# A nanobody against dynein light chain

The target is a eukaryotic dynein light chain, a small subunit of the dynein motor complex. The site combines one face of a helix with a strand tryptophan, nearby loops and the N-terminal segment.

Target sequence: MSKHHEFNINADMTKEMQEEARNLVIQAFETESLENGVASFVKREFQKKYKGIWHCVVGKNFGSFVTHEMKGYIYMTWGPLSILLWKTVT

Starting nanobody: QVQLQESGGGLVQPGGSLRLSCAASGFTFSKVAMYWVRQAPEKGLEWVSTIRKDGGGTYYKDSVKGRFTVSRDNAKNTLYLQMNSLKPEDAAQYYCATFLREDYDYQEYRGQGTQVTVSS

Computed backbone of the complex, before any changes:
Amino acid sequence: MSKHHEFNINADMTKEMQEEARNLVIQAFETESLENGVASFVKREFQKKYKGIWHCVVGKNFGSFVTHEMKGYIYMTWGPLSILLWKTVT
Amino acid sequence: QVQLQESGGGLVQPGGSLRLSCAASGFTFSKVAMYWVRQAPEKGLEWVSTIRKDGGGTYYKDSVKGRFTVSRDNAKNTLYLQMNSLKPEDAAQYYCATFLREDYDYQEYRGQGTQVTVSS
Repeated sequence: MSKHHEFNINADMTKEMQEEARNLVIQAFETESLENGVASFVKREFQKKYKGIWHCVVGKNFGSFVTHEMKGYIYMTWGPLSILLWKTVT
Repeated sequence: QVQLQESGGGLVQPGGSLRLSCAASGFTFSKVAMYWVRQAPEKGLEWVSTIRKDGGGTYYKDSVKGRFTVSRDNAKNTLYLQMNSLKPEDAAQYYCATFLREDYDYQEYRGQGTQVTVSS
């Protein structure tokens, strides 16, 4: 059973990176009032910590299909939010 | 020292109403979002509603939207869920929850829950 079962996660990403993404989403939701503010916060903080160019989309319900680098993809849902975060191929 | 205590559950007929309360202590209630989640028999834990720290942003699972109203009283450190037009599928143990930052990581805290039973 997941320690954080309120998150549903589909990822190509280390467990450490998944945990960081989860923490950043929670932190962003507490401080940002708009979905694009959450996305901006998560993208910026993730890019500071991990190398590469990252992108983030936040919304309620959306379809997506992206090309991403190996170990550079996470899609998660948490309460009212769906969050896609991925690393651009180089 | 973090405590969340739910109350207000009970037995109600379909179409009835209940108001759940959650008393919070051991943290700065007014600085964090609060969540209602529920667990029905034979099902996993399910998100129901979220309210932002200032009470201005409220969010609902689609199946309860229009029937449930989440609110908070930051002066009383209390979270509420007004449940109207209750259906059998709403029967569950209801928990209030929050995420608090401890060192670098956020940890989830949930209360013991309060049982809502809907019977014909």

Numbering is sequential along each chain and follows no antibody scheme. Target Ile26, Phe29, Trp78 and Pro80 form a hydrophobic patch, bordered by polar residues such as Lys3, Glu6, Asn23 and Glu30. The nanobody meets it with all three binding loops (CDRs) and part of its framework.

Every structure and binding outcome here is computed rather than measured. Each mutant carries swaps in the nanobody and is compared with the running best, initially the starting design.

## Phe99Leu and Tyr106Ile

With Phe99Leu and Tyr106Ile in CDR3, predicted binding is much weaker. In the running best, Phe99 rests against target Glu6, Ile26 and Trp78, while Tyr106 lies along target Asn23, Ile26 and Gln27. The mutant cannot be placed reliably, but smaller aliphatic side chains plausibly cover these surfaces less well than rings.

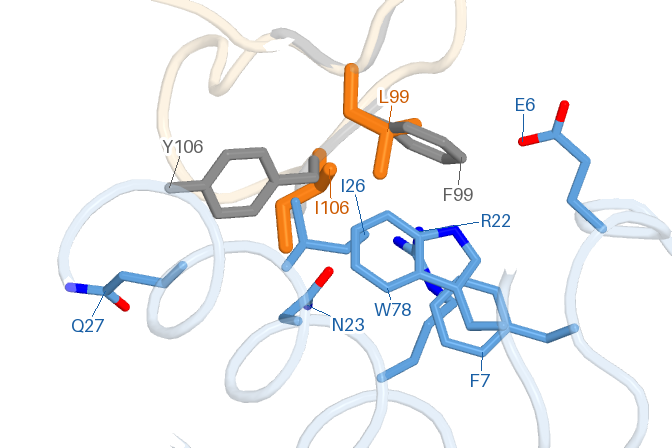
Phe99Leu and Tyr106Ile are overlaid on the earlier pose, with old side chains gray, new ones orange and target residues, including Asn23, Ile26 and Trp78, blue. These views use one predicted model apiece and draw its polar contacts as dashes; only those that persist from model to model count as bonds in the text.

## Ala33Tyr and Arg52Asn

The mutant carrying Ala33Tyr and Arg52Asn is predicted to bind far worse. Ala33 in CDR1 originally touches target Phe29, and Arg52 in CDR2 hydrogen-bonds to the backbone of target Phe29 and Glu32. No dependable pose emerges; asparagine may fall short of that backbone, or tyrosine may fit poorly.

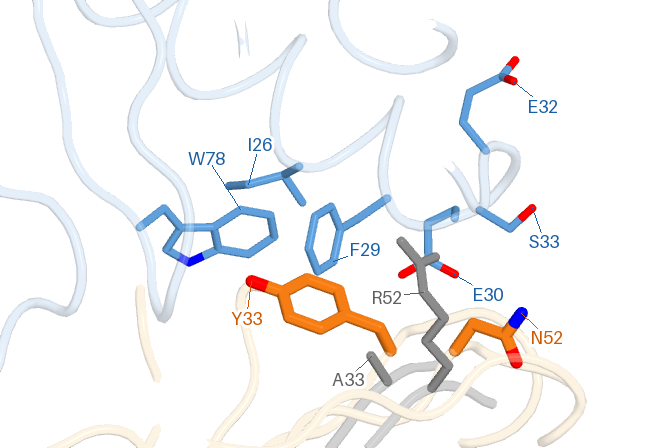
Ala33Tyr and Arg52Asn appear beside target Phe29, Glu30 and Glu32.

## Arg52Ser and Tyr106Phe

Arg52Ser with Tyr106Phe makes predicted binding much weaker, and the pose is uncertain. Phenylalanine retains the ring that lies on the target helix, whereas serine lacks arginine's reach and charge. Arg52Ser is thus the likelier cause, though the lost hydroxyl may also matter.

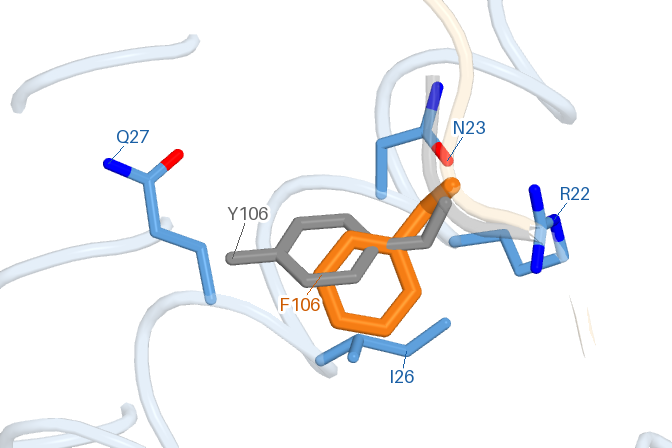
Tyr106Phe is superimposed on the earlier pose near target Asn23, Ile26 and Gln27.

## Phe99Tyr and Gln107Asp

With Phe99Tyr and Gln107Asp, the nanobody is predicted to bind more tightly. Tyr99 keeps the ring against target Ile26 and Trp78 and adds hydrogen bonds to Glu6 and Trp78, which seems to suit a boundary between nonpolar and polar surface. In CDR3, Gln107 only grazes target Lys3, and Asp107 only grazes target His4. The contacts point to the tyrosine without isolating it, and both swaps enter the running best.

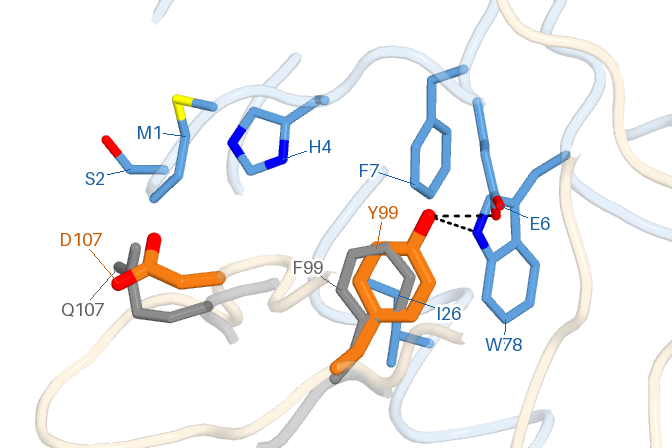
Phe99Tyr and Gln107Asp are shown with target His4, Glu6, Ile26 and Trp78.

## Tyr99Glu and Tyr106Arg

Predicted binding is far weaker after Tyr99Glu and Tyr106Arg. Two rings that cover target Ile26 give way to charged side chains, and no trustworthy pose remains. Burying charge there is probably costly, and Glu99 may also repel target Glu6.

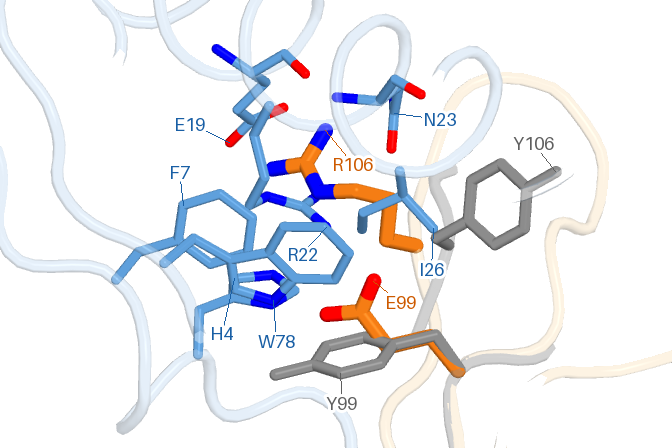
Tyr99Glu and Tyr106Arg are overlaid on the earlier pose beside target Asn23, Ile26 and Trp78.

## Ala33Tyr and Arg101Asp

Combining Ala33Tyr with Arg101Asp gives a mutant predicted to bind worse. Tyr33 reaches target Phe29, Glu30 and Trp78 and hydrogen-bonds to Trp78, but loses alanine's backbone bond to Glu30. Binder Tyr99 gives up its own bond to target Trp78, and binder Tyr35 shifts its contact from that ring to target Glu6. In CDR3, Asp101 loses arginine's faint contact with target Gln27. Either the rearranged bonds or extra negative charge near an acidic site could be responsible.

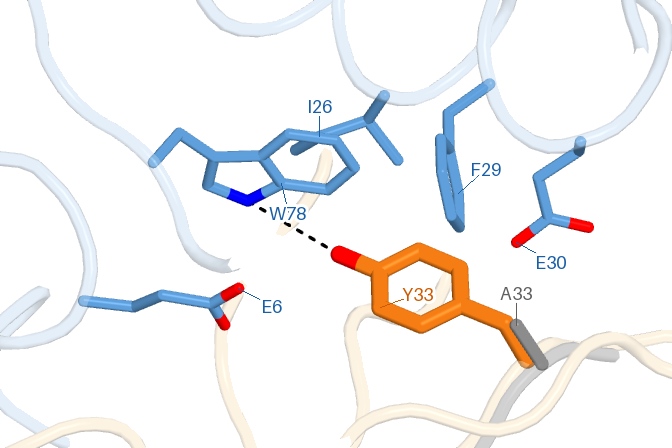
Ala33Tyr is drawn among target Phe29, Glu30 and Trp78.

## Tyr35Lys and Thr50Val

The Tyr35Lys and Thr50Val mutant is predicted to bind more weakly. Lys35 in CDR1 trades packing against target Trp78 for a salt bridge with Glu6, while Val50 in CDR2 touches target Phe29 as threonine does. Binder Val37 loses contact with target Glu6. The new ion pair may not repay the lost packing and the cost of stripping water from lysine.

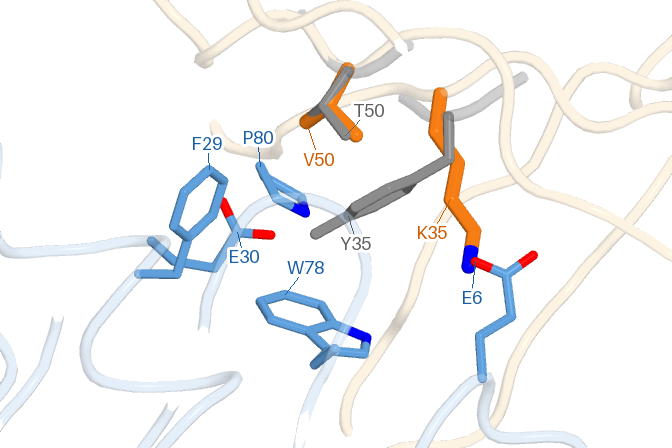
Tyr35Lys and Thr50Val appear with target Glu6, Phe29 and Trp78.

## Ala33Phe and Gly56Ile

Predicted binding is stronger with Ala33Phe and Gly56Ile. Phe33 spreads across target Ile26, Phe29, Glu30 and Trp78 and, unlike tyrosine, preserves the backbone bond to Glu30. Target Trp78 loses its contact with binder Tyr35 and its hydrogen bond to binder Tyr99. Ile56 in CDR2 makes no lasting contact, so fuller coverage of the hydrophobic patch is the likely, though unproven, explanation. Both swaps are carried forward.

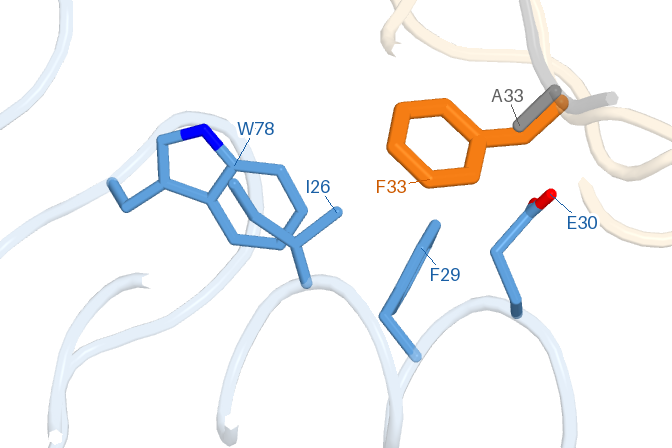
Ala33Phe is shown against target Ile26, Phe29, Glu30 and Trp78.

## Phe33Asn and Arg52Lys

With Phe33Asn and Arg52Lys, the nanobody is predicted to bind worse. Asn33 gains a hydrogen bond to target Glu30 but leaves the hydrophobic patch. Lys52 holds the backbone of target Phe29 and misses Glu32, perhaps because one amine cannot span what a guanidinium group can. Binder Tyr35 and Tyr99 recover their interactions with target Trp78, apparently without making up the difference.

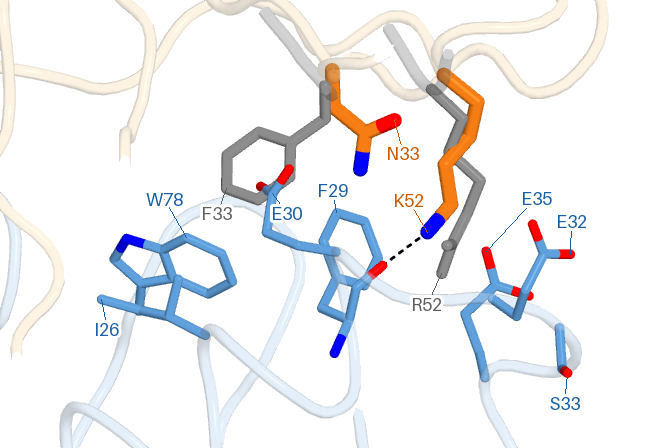
Phe33Asn and Arg52Lys sit beside target Phe29, Glu30 and Glu32.

## Tyr104Gly and Glu108Ala

The CDR3 swaps Tyr104Gly and Glu108Ala yield a mutant predicted to bind better. Tyr104 by now only brushes target Asn23, and glycine makes no stable contact. Ala108 removes a negative charge close to target Glu6, and binder Asp107 gains a salt bridge with target Lys3, although binder Asp105 comes near the like-charged target Glu19. Reduced repulsion and a more pliable loop may both contribute. The pair joins the running best.

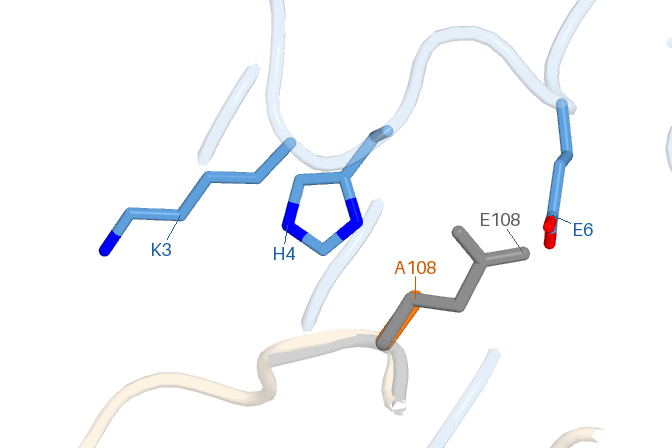
Glu108Ala is drawn with target Lys3, His4 and Glu6.

## Phe33Trp and Tyr99Ile

Phe33Trp with Tyr99Ile leaves predicted binding much weaker. Both original rings touch target Ile26 and Trp78, and the mutant has no reliable placement. Tryptophan may be too bulky, while isoleucine cannot supply tyrosine's hydrogen bond to target Glu6.

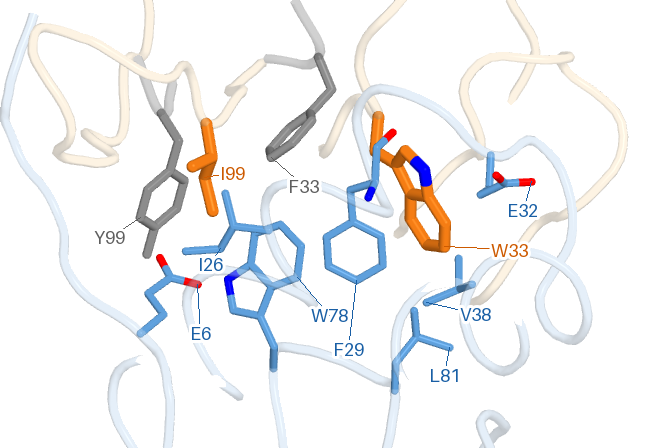
Phe33Trp and Tyr99Ile appear near target Glu6, Ile26, Phe29 and Trp78.

## Tyr35Lys and Arg52Ile

The mutant with Tyr35Lys and Arg52Ile is predicted to bind far more weakly. In the running best, Tyr35 hydrogen-bonds to target Glu6 and Arg52 holds the backbone of target Phe29 and Glu32. The mutant docks differently, with Lys35 taking over those backbone groups and Ile52 meeting target Leu81. This suggests that the end of the helix favors a positively charged donor.

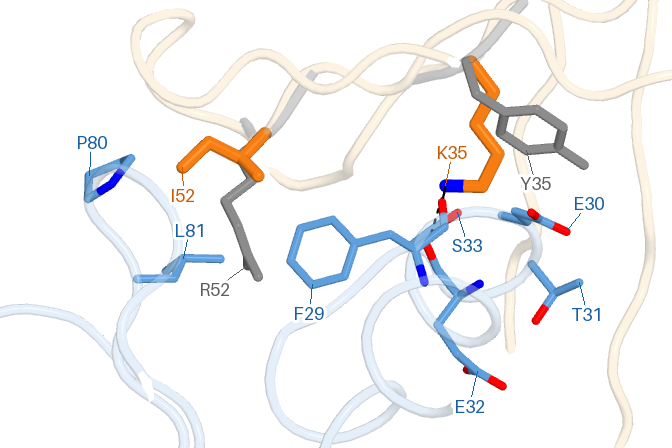
Tyr35Lys and Arg52Ile are shown with target Phe29, Glu32 and Leu81, the earlier binder superimposed on the new pose.

## Phe33Gly and Tyr106Asn

After Phe33Gly and Tyr106Asn, predicted binding is far weaker. Gly33 retains only the backbone bond to target Glu30. Asn106 hydrogen-bonds to target Asn23 and touches Ile26, but no longer lies against Asn23 and Gln27. Binder Tyr35 also loses its bond to target Glu6. Polar contacts seem a poor substitute for the two rings.

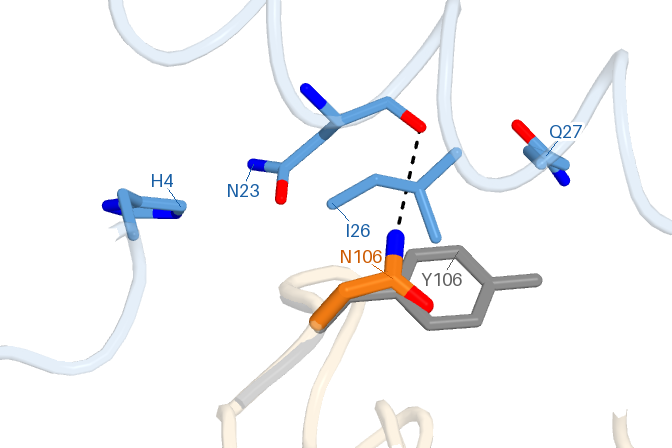
Tyr106Asn is drawn beside target Asn23, Ile26 and Gln27.

## Phe33Ala and Gly104Tyr

Phe33Ala and Gly104Tyr restore two starting residues, and the mutant is predicted to bind much worse. Ala33 keeps just the backbone bond to target Glu30, while Tyr104 skims target Asn23. Binder Tyr35 leaves target Glu6 for Trp78. The result supports a major role for Phe33, although losing glycine's flexibility could contribute.

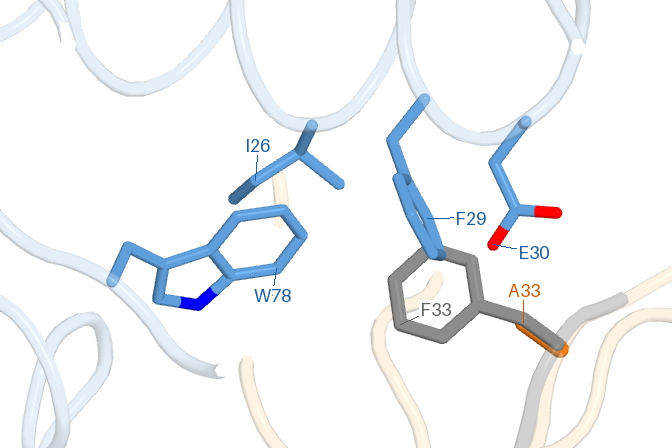
Phe33Ala appears with target Ile26, Phe29, Glu30 and Trp78.

## Tyr35Met and Arg52Pro

Much weaker binding is predicted for Tyr35Met with Arg52Pro. Met35 scarcely reaches target Glu6, and Pro52 keeps none of arginine's contacts, so both positions lose their hydrogen bonds. Target Glu30 exchanges its bond with the backbone of binder Phe33 for one with binder Tyr106. Proline may also distort CDR2.

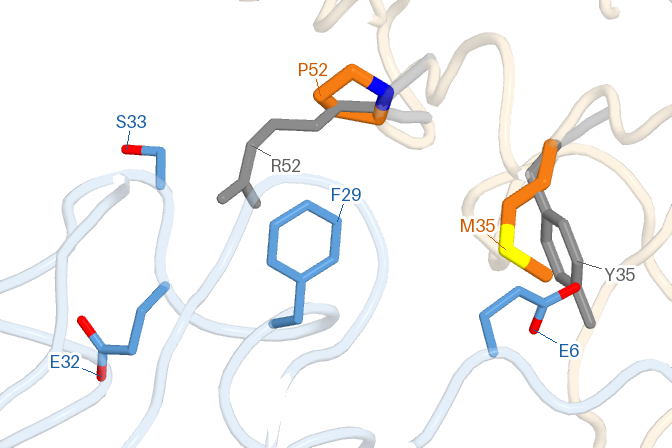
Tyr35Met and Arg52Pro are shown with target Glu6, Phe29, Glu32 and Ser33.

## Phe33Tyr and Asp107Leu

The Phe33Tyr and Asp107Leu mutant is predicted to bind far worse. Tyr33 still covers target Phe29, Glu30 and Trp78 but loses Ile26 and the backbone bond to Glu30, as though its hydroxyl displaces the ring. Leu107 forfeits the salt bridge with target Lys3. Either loss could matter.

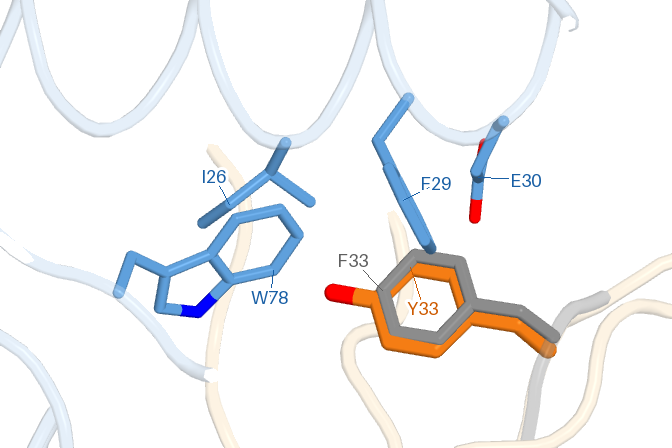
Phe33Tyr is drawn among target Ile26, Phe29, Glu30 and Trp78.

## Phe33Trp and Tyr106Ser

With Phe33Trp and Tyr106Ser, predicted binding is much weaker. No convincing pose is available to explain it. The larger ring may crowd the hydrophobic patch, and serine is probably too small to replace tyrosine along target Asn23, Ile26 and Gln27.

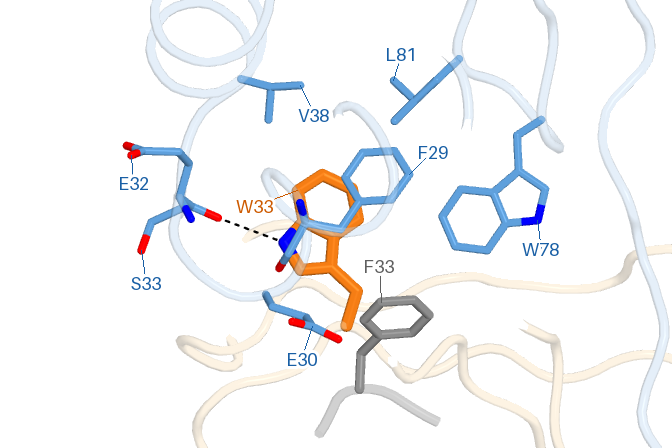
Phe33Trp appears near target Phe29, Glu30 and Trp78.

## The resulting nanobody

The best design overall carries Ala33Phe, Gly56Ile, Phe99Tyr, Tyr104Gly, Gln107Asp and Glu108Ala. It is predicted to bind far more tightly than the starting nanobody, and its interface is modelled with confidence.

Final sequence: QVQLQESGGGLVQPGGSLRLSCAASGFTFSKVFMYWVRQAPEKGLEWVSTIRKDGIGTYYKDSVKGRFTVSRDNAKNTLYLQMNSLKPEDAAQYYCATYLREDGDYDAYRGQGTQVTVSS

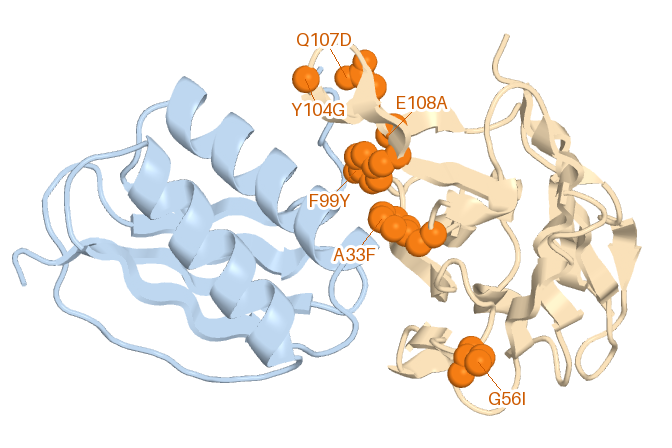
The whole complex shows the target in pale blue and the nanobody in pale orange, with side chains that differ from the start as orange spheres.

## What this target wants from a binder

The predictions favor aromatic cover for target Ile26, Phe29 and Trp78. On the binder, that means phenylalanine at position 33, a tyrosine at 99 that also hydrogen-bonds to target Glu6, and a tyrosine at 106 lying along the helix. Binder Trp47, Thr50 and Tyr59 complete the packing around target Phe29 and Pro80.

Around this core, the favored binder has Arg52 bridging the backbone of target Phe29 and Glu32, Tyr35 bonding to target Glu6, and Asp107 pairing with target Lys3. A small neutral residue at binder position 108 avoids repelling target Glu6. Binder Ile56 and Gly104 have no evident contact role.

The predictions argue against shrinking or charging the core rings, putting tyrosine or tryptophan at binder position 33, and replacing binder Arg52 or Tyr35. Because the swaps come in pairs, these single-position preferences remain inferences. Across them, a new hydrogen bond or salt bridge appears most useful when the aromatic packing stays intact.